Reading an antibody interface with a PadR domain

A tyrosine projects from a helix of the target, and a loop of the antibody's light chain gathers around it. The target is a transcription regulator PadR N-terminal domain-containing protein from Actinomycetes, and the binder is an antibody Fv. Every structure and binding outcome here comes from a predictive model, with nothing measured in an experiment.

Target sequence: MTDDISRWPLPWVRALLEPAILGVLSSGPGHGYAVAASLEAAGLGRLKGGSLYPVLARLEERGDVTTTWTPGESGPGRRSYTLTEQGRARLADDLAALRDLQATLVRLATKGER

Starting antibody: VH: QVQLQQSGPELVRPGASVKMSCKASGYTFTDAVYHWVKQRPGQALEWIGMIDPEDGLTTLNQKFRGKATLNVDKSSNTAYMQLSSLTSEDSAVYYCARIEFASDYWGQGTTLTVSS VL: DIQMTQSPASLSASVGETVTITCRASENIRDELTWYQQKQGKSPQLLVYNANRLAEGVPSRFSGSGSGTQFSLKINSLQPEDFGGYFCQHEFEPPFTFGGGTKLEVK

Here is the predicted structure of the unmutated complex.
């Protein structure tokens, strides 16, 4: 019942939605619903379509993801999002930057650690 | 707590345009996406579209292409919707909404009356 | 566009009764169905998201169910404050269309 609640503060989740979505899509193409479900399963909370689709649109506008049509199993086909080569590179850069940020915060909190 | 204050009622003539506002207060305007919804008296709600205030990127319901234009002003934390070429079919209450994970925030609505 | 068909359009009931409102989607929308309550003259308020998850502060006498194309909102033991309008909306993909609404009136 509380699985739709983020494990982390919502401001952190909002700030990291783009790399989180890219991370989900690095495992394969998916419809927005599947992306939302994967984010929830990872503990980031459940994004409603009205919050998720604007971010997907921004990623597509920038060329980080692209869309293709896929057949529906019991209905009309639907849009599937796929990570582009640019999106893979951005994800890698984002993850590297986040690792460095975490290390920086630890250094600020603990003097002498390298 | 997020609050959305919408502009006051509008009485306009057919053929005119109107611009409505939705001012966000309390917290960061660019942290969320803003939606616009139309409700005619005694009728269902209609989704007009949404705008991301970070970059102004809009997604508009095809029914409202040419009718509605969405904009934001980051300096005043305000989302705007302009409706053009007004007819009596545009007489309605218009809501703005900020959609979050498990919660929504809605403005109080702006009543538009298009009258000859 | 995905069409949402809501029924009934109006419903009369007494305090203490149990009522059910339904929505049907023209396509499979998985669990991306939202229910709103709208009191006369007020803006909508979120009741249920993702078909069966109660929004914060919503009494447990409200429950949502369904998936795919068929969805229901059930209100057990109606209270005086429950009378008003009810709408479903899908959030599966834009445009995020609404059902036609249900007016729940006191008998």
């Amino acid at each position: 019942m509380t699985d739709d609640i983020s494990r982390w503060p919502l401001p952190w989740v909002r700030a990291l939605l783009e790399p989180a979505i890219l991370g989900v899509l690095s495992s394969g193409p998916g419809h927005g619903y599947a992306v939302a479900a994967s984010l929830e399963a990872a503990g980031l909370g459940r994004l409603k379509g009205g919050s998720l689709y604007p971010v997907l649109a921004r990623l597509e506008e920038r060329g980080d993801v692209t869309t293709t049509w896929t057949p529906g199993e019991s209905g009309p086909g639907r849009r599937s999002y796929t990570l582009t080569e640019q999106g893979r590179a951005r994800l890698a850069d984002d993850l590297a930057a986040l690792r460095d940020l975490q290390a920086t915060l630890v250094r600020l909190a603990t003097k002498g650690e390298r | 707590q997020v609050q959305l204050q919408q502009s006051g009622p509008e009485l306009v003539r057919p053929g005119a345009s109107v611009k409505m506002s939705c001012k966000a207060s309390g917290y960061t305007f660019t942290d969320a996406v803003y939606h616009w919804v139309k409700q005619r008296p005694g009728q269902a709600l209609e989704w007009i579209g949404m705008i991301d205030p970070e970059d102004g990127l809009t997604t508009l319901n095809q029914k409202f292409r040419g009718k509605a234009t969405l904009n934001v002003d980051k300096s005043s934390n305000t989302a705007y919707m302009q409706l053009s070429s007004l007819t009596s079919e545009d007489s309605a209450v218009y809501y703005c909404a900020r959609i979050e994970f498990a919660s929504d925030y809605w403005g109080q609505g702006t009543t538009l009356t298009v009258s000859s | 566009d995905i069409q949402m068909t809501q029924s009934p359009a109006s419903l009369s009931a007494s305090v203490g009764e149990t009522v059910t409102i339904t929505c049907r989607a023209s396509e499979n929308i998985r669990d991306e169905l939202t229910w709103y309550q709208q009191k006369q003259g007020k803006s909508p308020q979120l009741l249920v998201y993702n078909a069966n998850r109660l929004a914060e502060g919503v009494p447990s006498r409200f429950s949502g169910s369904g998936s795919g194309t068929q969805f229901s909102l059930k209100i057990n033991s109606l209270q005086p404050e429950d009378f008003g309008g009810y709408f479903c909306q899908h959030e599966f993909e834009p445009p995020f269309t609404f059902g036609g609404g249900t007016k729940l009136e006191v008998k």

Numbering runs sequentially along each chain. Antibody residues are marked heavy or light, and the parent sequence is the best design so far.

Problem. Light Arg53 lies against target Asp4 and forms a salt bridge with Glu40, close to the like-charged Arg46. What does light R53K do?

Solution. It is expected to reduce affinity sharply, and the antibody cannot be placed reliably. Positive charge alone apparently does not replace arginine here.

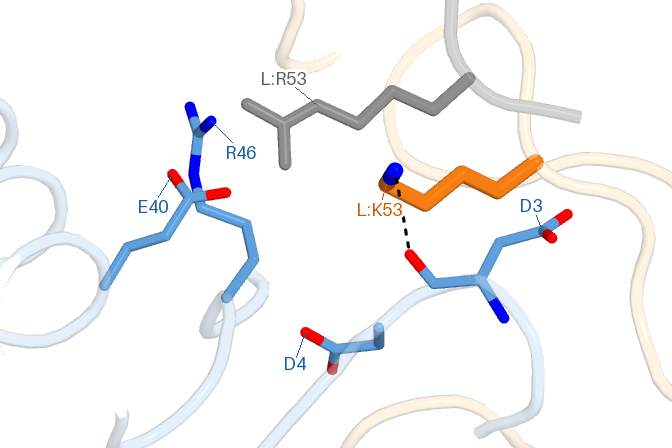
Light R53K near target Asp3, Asp4, Glu40 and Arg46, with the old side chain gray, the new one orange and the target blue. The close-ups each come from a single predicted structure, whose polar contacts are dashed; the text goes by what most predictions agree on, which may be fewer bonds.

Problem. How does light R53N fare, putting a short, neutral amide in place of that bridge to target Glu40?

Solution. This mutant comes out far behind in the prediction. With no dependable pose, losing the bridge is only a possible cause.

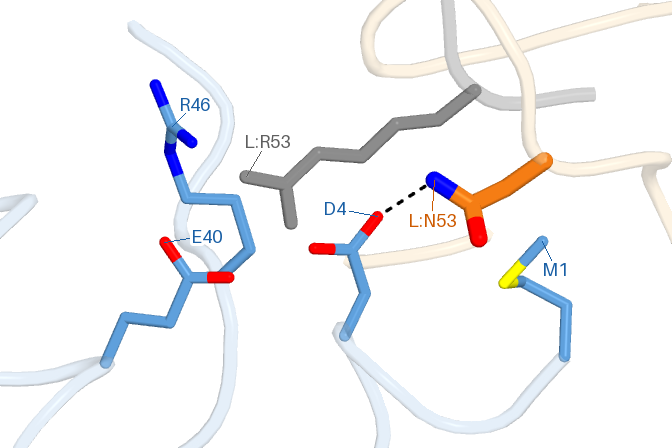
Light R53N with target Met1, Asp4, Glu40 and Arg46.

Problem. Heavy Phe101, in CDR-H3, rests on target Leu10, Val13 and Leu47. What follows from heavy F101P?

Solution. Affinity is expected to fall, and the binding mode becomes uncertain. Proline probably covers this hydrophobic patch poorly and may also distort the loop.

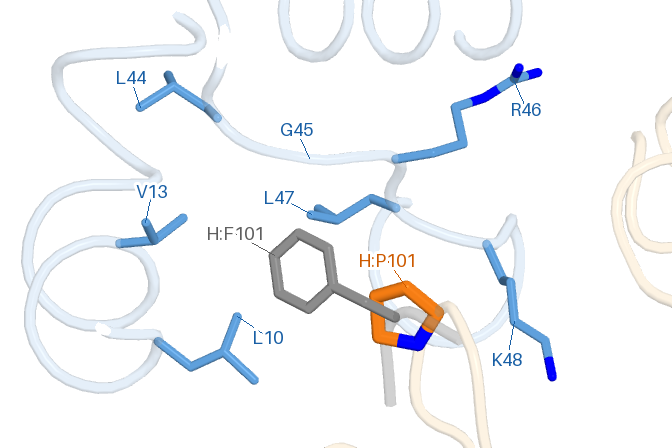
Heavy F101P laid onto the parent's pose, near target Leu10, Val13 and Leu47.

Problem. Light Arg30, in CDR-L1, touches target Tyr33. What happens when light R30E reverses its charge?

Solution. The substitution is expected to enhance affinity and enters the parent sequence. Glutamate keeps the tyrosine contact and pairs with target Arg78, which likely prefers an acidic neighbor. Elsewhere, heavy Leu57 gains contact with target Glu61.

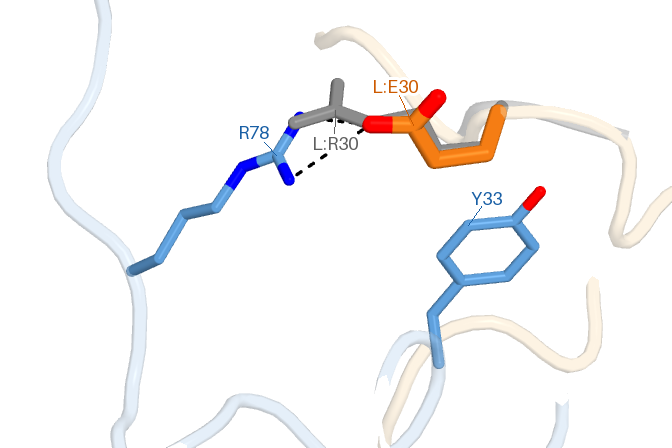
Light R30E with target Tyr33 and Arg78.

Problem. Light Glu30 meets target Tyr33 and Arg78, light Tyr49 hydrogen-bonds to target Asp4, and light Phe96 covers target Gly49, Gly50 and Tyr53. What of light E30T, Y49M and F96I together?

Solution. A large reduction in affinity is expected, and no trustworthy pose emerges. A charge and two aromatic rings disappear at once, so no single substitution can be blamed.

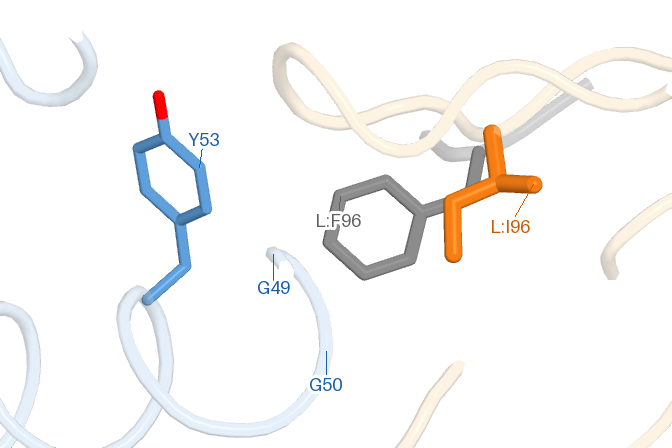
Light F96I with target Gly49, Gly50 and Tyr53.

Problem. Heavy Asp55, in CDR-H2, forms a salt bridge with target Arg58. Does lengthening it through heavy D55E matter?

Solution. Predicted affinity is about the same, and the parent sequence stays. Glutamate leans on Arg58 but pairs with target Arg62, seemingly an even trade of salt bridges.

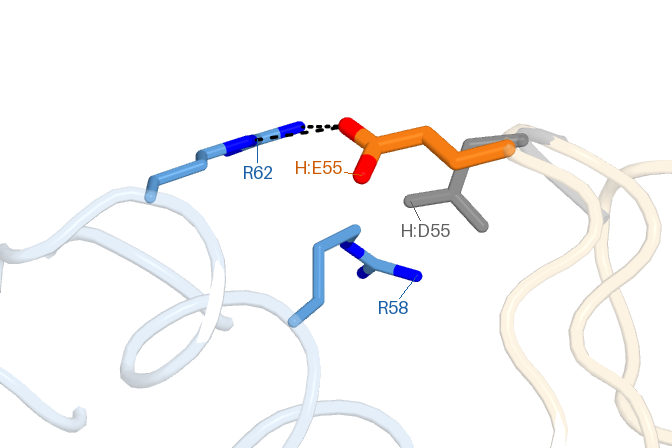
Heavy D55E with target Arg58 and Arg62.

Problem. Heavy Leu57 lies along a target helix at Ala57, Arg58 and Glu61. What does heavy L57Y bring?

Solution. It comes out behind in the prediction. Tyrosine keeps Ala57 and Glu61 but loses Arg58, while light chain contacts shift around target Gly49 and thin out at Tyr53. The larger ring may fit the helix less well.

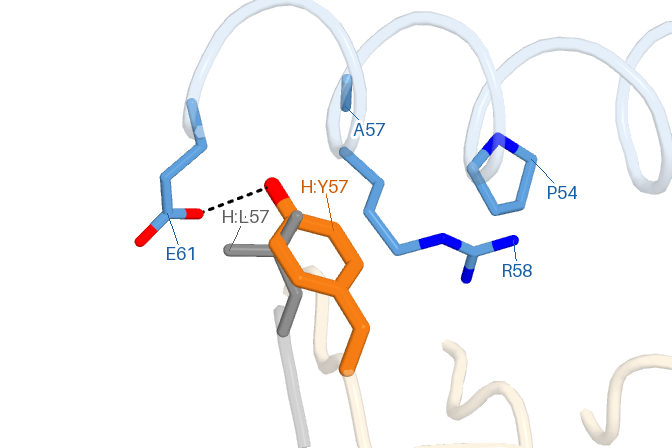
Heavy L57Y with target Pro54, Ala57, Arg58 and Glu61.

Problem. Take heavy Leu57 on that helix, light Arg53 by target Glu40 and Arg46, and light Phe96 over the target's glycine pair and Tyr53. How do heavy L57F, light R53F and light F96R fare together?

Solution. The prediction puts this mutant far behind, without a reliable placement. Forcing a charge against the glycines could be costly, but the three effects cannot be separated.

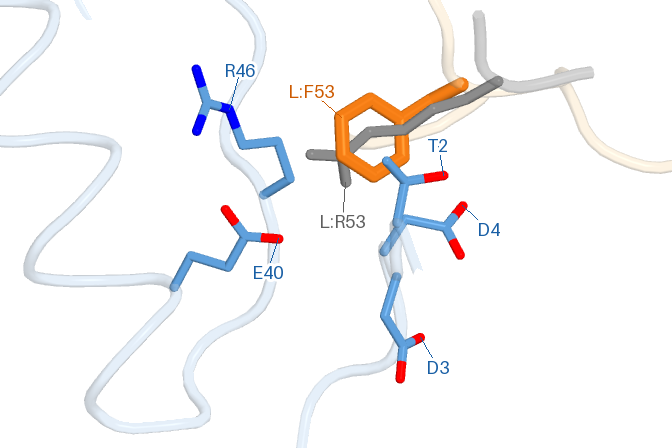
Light R53F with target Asp3, Asp4, Glu40 and Arg46.

Problem. Heavy Ala102 grazes target Asp4 and Lys48, light Tyr49 bonds to Asp4, and light Arg53 bridges to target Glu40. What results from heavy A102L with light Y49L and R53S?

Solution. The mutant comes out roughly level in the prediction and is not kept. Heavy Leu102 reaches target Asp4, both new light residues lack stable contacts, and heavy Phe101 loses target Gly45 and Arg46. Light Arg53 is thus dispensable in this combination, perhaps because the other substitutions compensate.

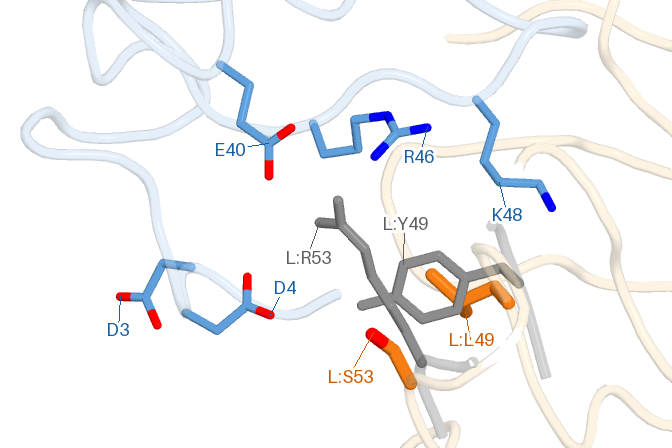
Light R53S and Y49L with target Asp4, Glu40, Arg46 and Lys48.

Problem. Light Pro94, in CDR-L3, sits against the central tyrosine, target Tyr53. Where does light P94L land?

Solution. It comes out ahead in the prediction and is carried forward. Leucine still touches Tyr53, light Glu93 no longer does, and heavy Glu54 meets target Arg58. A larger hydrophobic side chain or a freer backbone may suit the ring, though the contacts do not settle why.

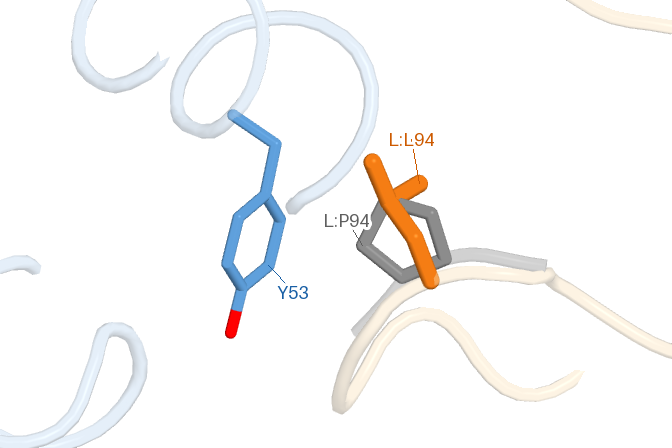
Light P94L with target Tyr53.

Problem. Heavy Val33 touches target Pro54. Heavy Ile99 lies against target Lys48 and Gly50, with its backbone bonded to Ser51. Light Tyr49, in the framework, now has no lasting contact. What do heavy V33T, heavy I99Q and light Y49H do together?

Solution. They are expected to enhance affinity, and all three join the parent sequence. Heavy Thr33 stays on Pro54. Heavy Gln99 keeps the packing and hydrogen-bonds to the backbone of target Gly50 and Ser51 and to the serine side chain. Light His49 meets target Asp4 and Lys48, and heavy Ala102 also settles against that lysine. An amide satisfying exposed backbone is a plausible explanation, but no mutant isolates it.

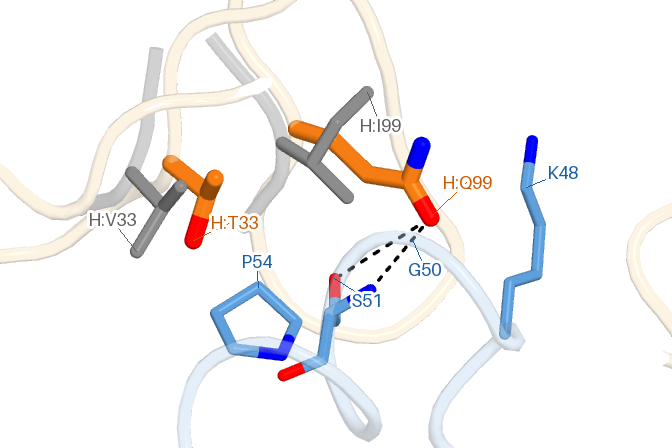
Heavy I99Q and V33T with target Lys48, Gly50, Ser51 and Pro54.

Problem. Heavy Leu57 still touches target Ala57, Arg58 and Glu61. How does heavy L57Y behave in this parent sequence?

Solution. Again it is expected to reduce affinity. Tyrosine once more misses Arg58, supporting the inference that leucine better matches this surface.

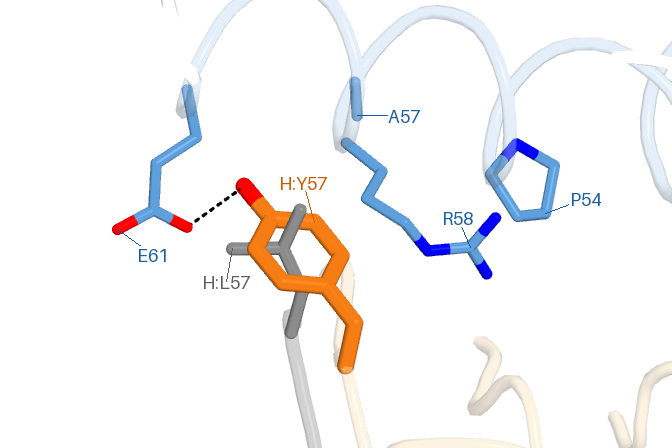
Heavy L57Y beside target Pro54, Ala57, Arg58 and Glu61.

Problem. Heavy Asp55 pairs with target Arg58, and the backbone of light Asn28 bonds to target Arg78. Light Glu91 pairs with target Lys48 and bonds to the Gly50 backbone. What of heavy D55S with light N28G and E91N?

Solution. This combination falls behind in the prediction. Light Gly28 keeps the backbone bond, but heavy Ser55 and light Asn91 only brush the target. Heavy Asp31 also loses its bridge to target Arg14, and the contacts of heavy Gln99 shift. Lost charge pairing is a likely cause.

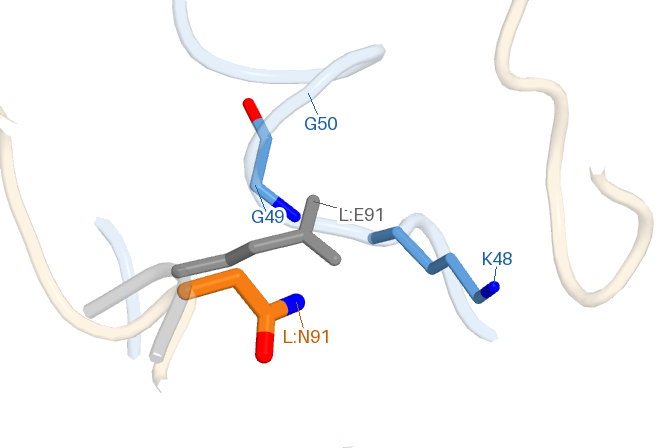
Light E91N with target Lys48, Gly49 and Gly50.

Problem. What does light N28G do alone, at that backbone bond to target Arg78?

Solution. Expected affinity hardly moves, and asparagine stays. Glycine now only skims Arg78, so the bond seems to contribute little. This points to the removal of one or both acids as the previous mutant's trouble.

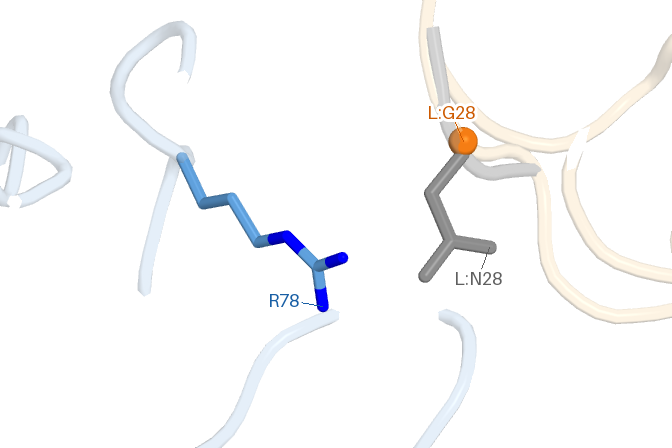
Light N28G with target Arg78.

Problem. Heavy Asp52 also forms a salt bridge with target Arg58. What if heavy D52N removes its charge?

Solution. The prediction is about even, leaving the parent sequence unchanged. Asparagine makes only glancing contact with target Pro54 and Arg58. Nearby heavy Asp55 may be partner enough for the arginine.

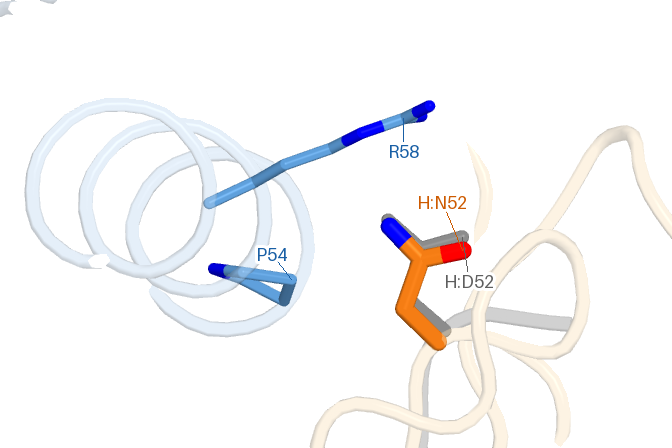
Heavy D52N with target Pro54 and Arg58.

The best design overall carries heavy V33T and I99Q with light R30E, Y49H and P94L. It comes out far ahead of the start in the prediction, with a confidently modelled interface.

Final antibody: VH: QVQLQQSGPELVRPGASVKMSCKASGYTFTDATYHWVKQRPGQALEWIGMIDPEDGLTTLNQKFRGKATLNVDKSSNTAYMQLSSLTSEDSAVYYCARQEFASDYWGQGTTLTVSS VL: DIQMTQSPASLSASVGETVTITCRASENIEDELTWYQQKQGKSPQLLVHNANRLAEGVPSRFSGSGSGTQFSLKINSLQPEDFGGYFCQHEFELPFTFGGGTKLEVK

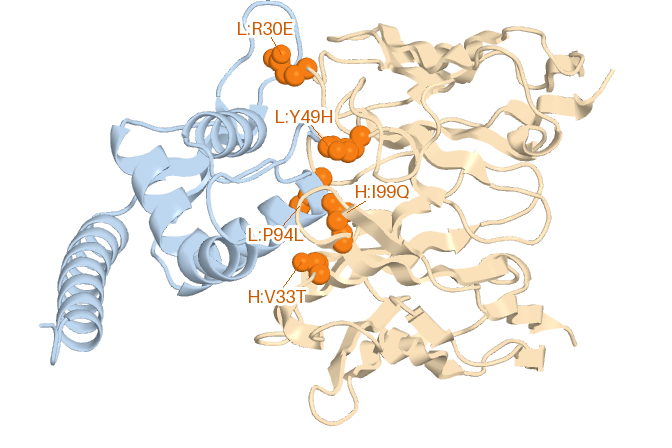
The whole final complex, with the target pale blue, the antibody pale orange and side chains that differ from the start as orange spheres.

What, then, does this target want? The predictions favor acids facing its basic residues, most clearly light Glu30 opposite target Arg78. The modelled interface also sets light Glu91 and heavy Asp104 against target Lys48, light Asp31 and Glu32 against target Arg46, and heavy Asp31 and Glu100 against target Arg14. Near target Arg58, heavy position 55 accepts either acid, and heavy position 52 tolerates an amide.

Between the charges, the predictions favor hydrophobic cover: heavy Phe101 on the target's leucine and valine patch, heavy Leu57 along the helix, and light Leu94 beside light Phe96 at target Tyr53. They also favor, as a set, the polar side chains of heavy Gln99 at target Gly50 and Ser51, heavy Thr33 and light His49.

They disfavor proline at heavy position 101, tyrosine at heavy position 57, and lysine or asparagine as a lone replacement for light Arg53. Replacing light Phe96, or removing the acids at heavy position 55 and light position 91 together, also looks unfavorable, though that evidence comes only from combined substitutions.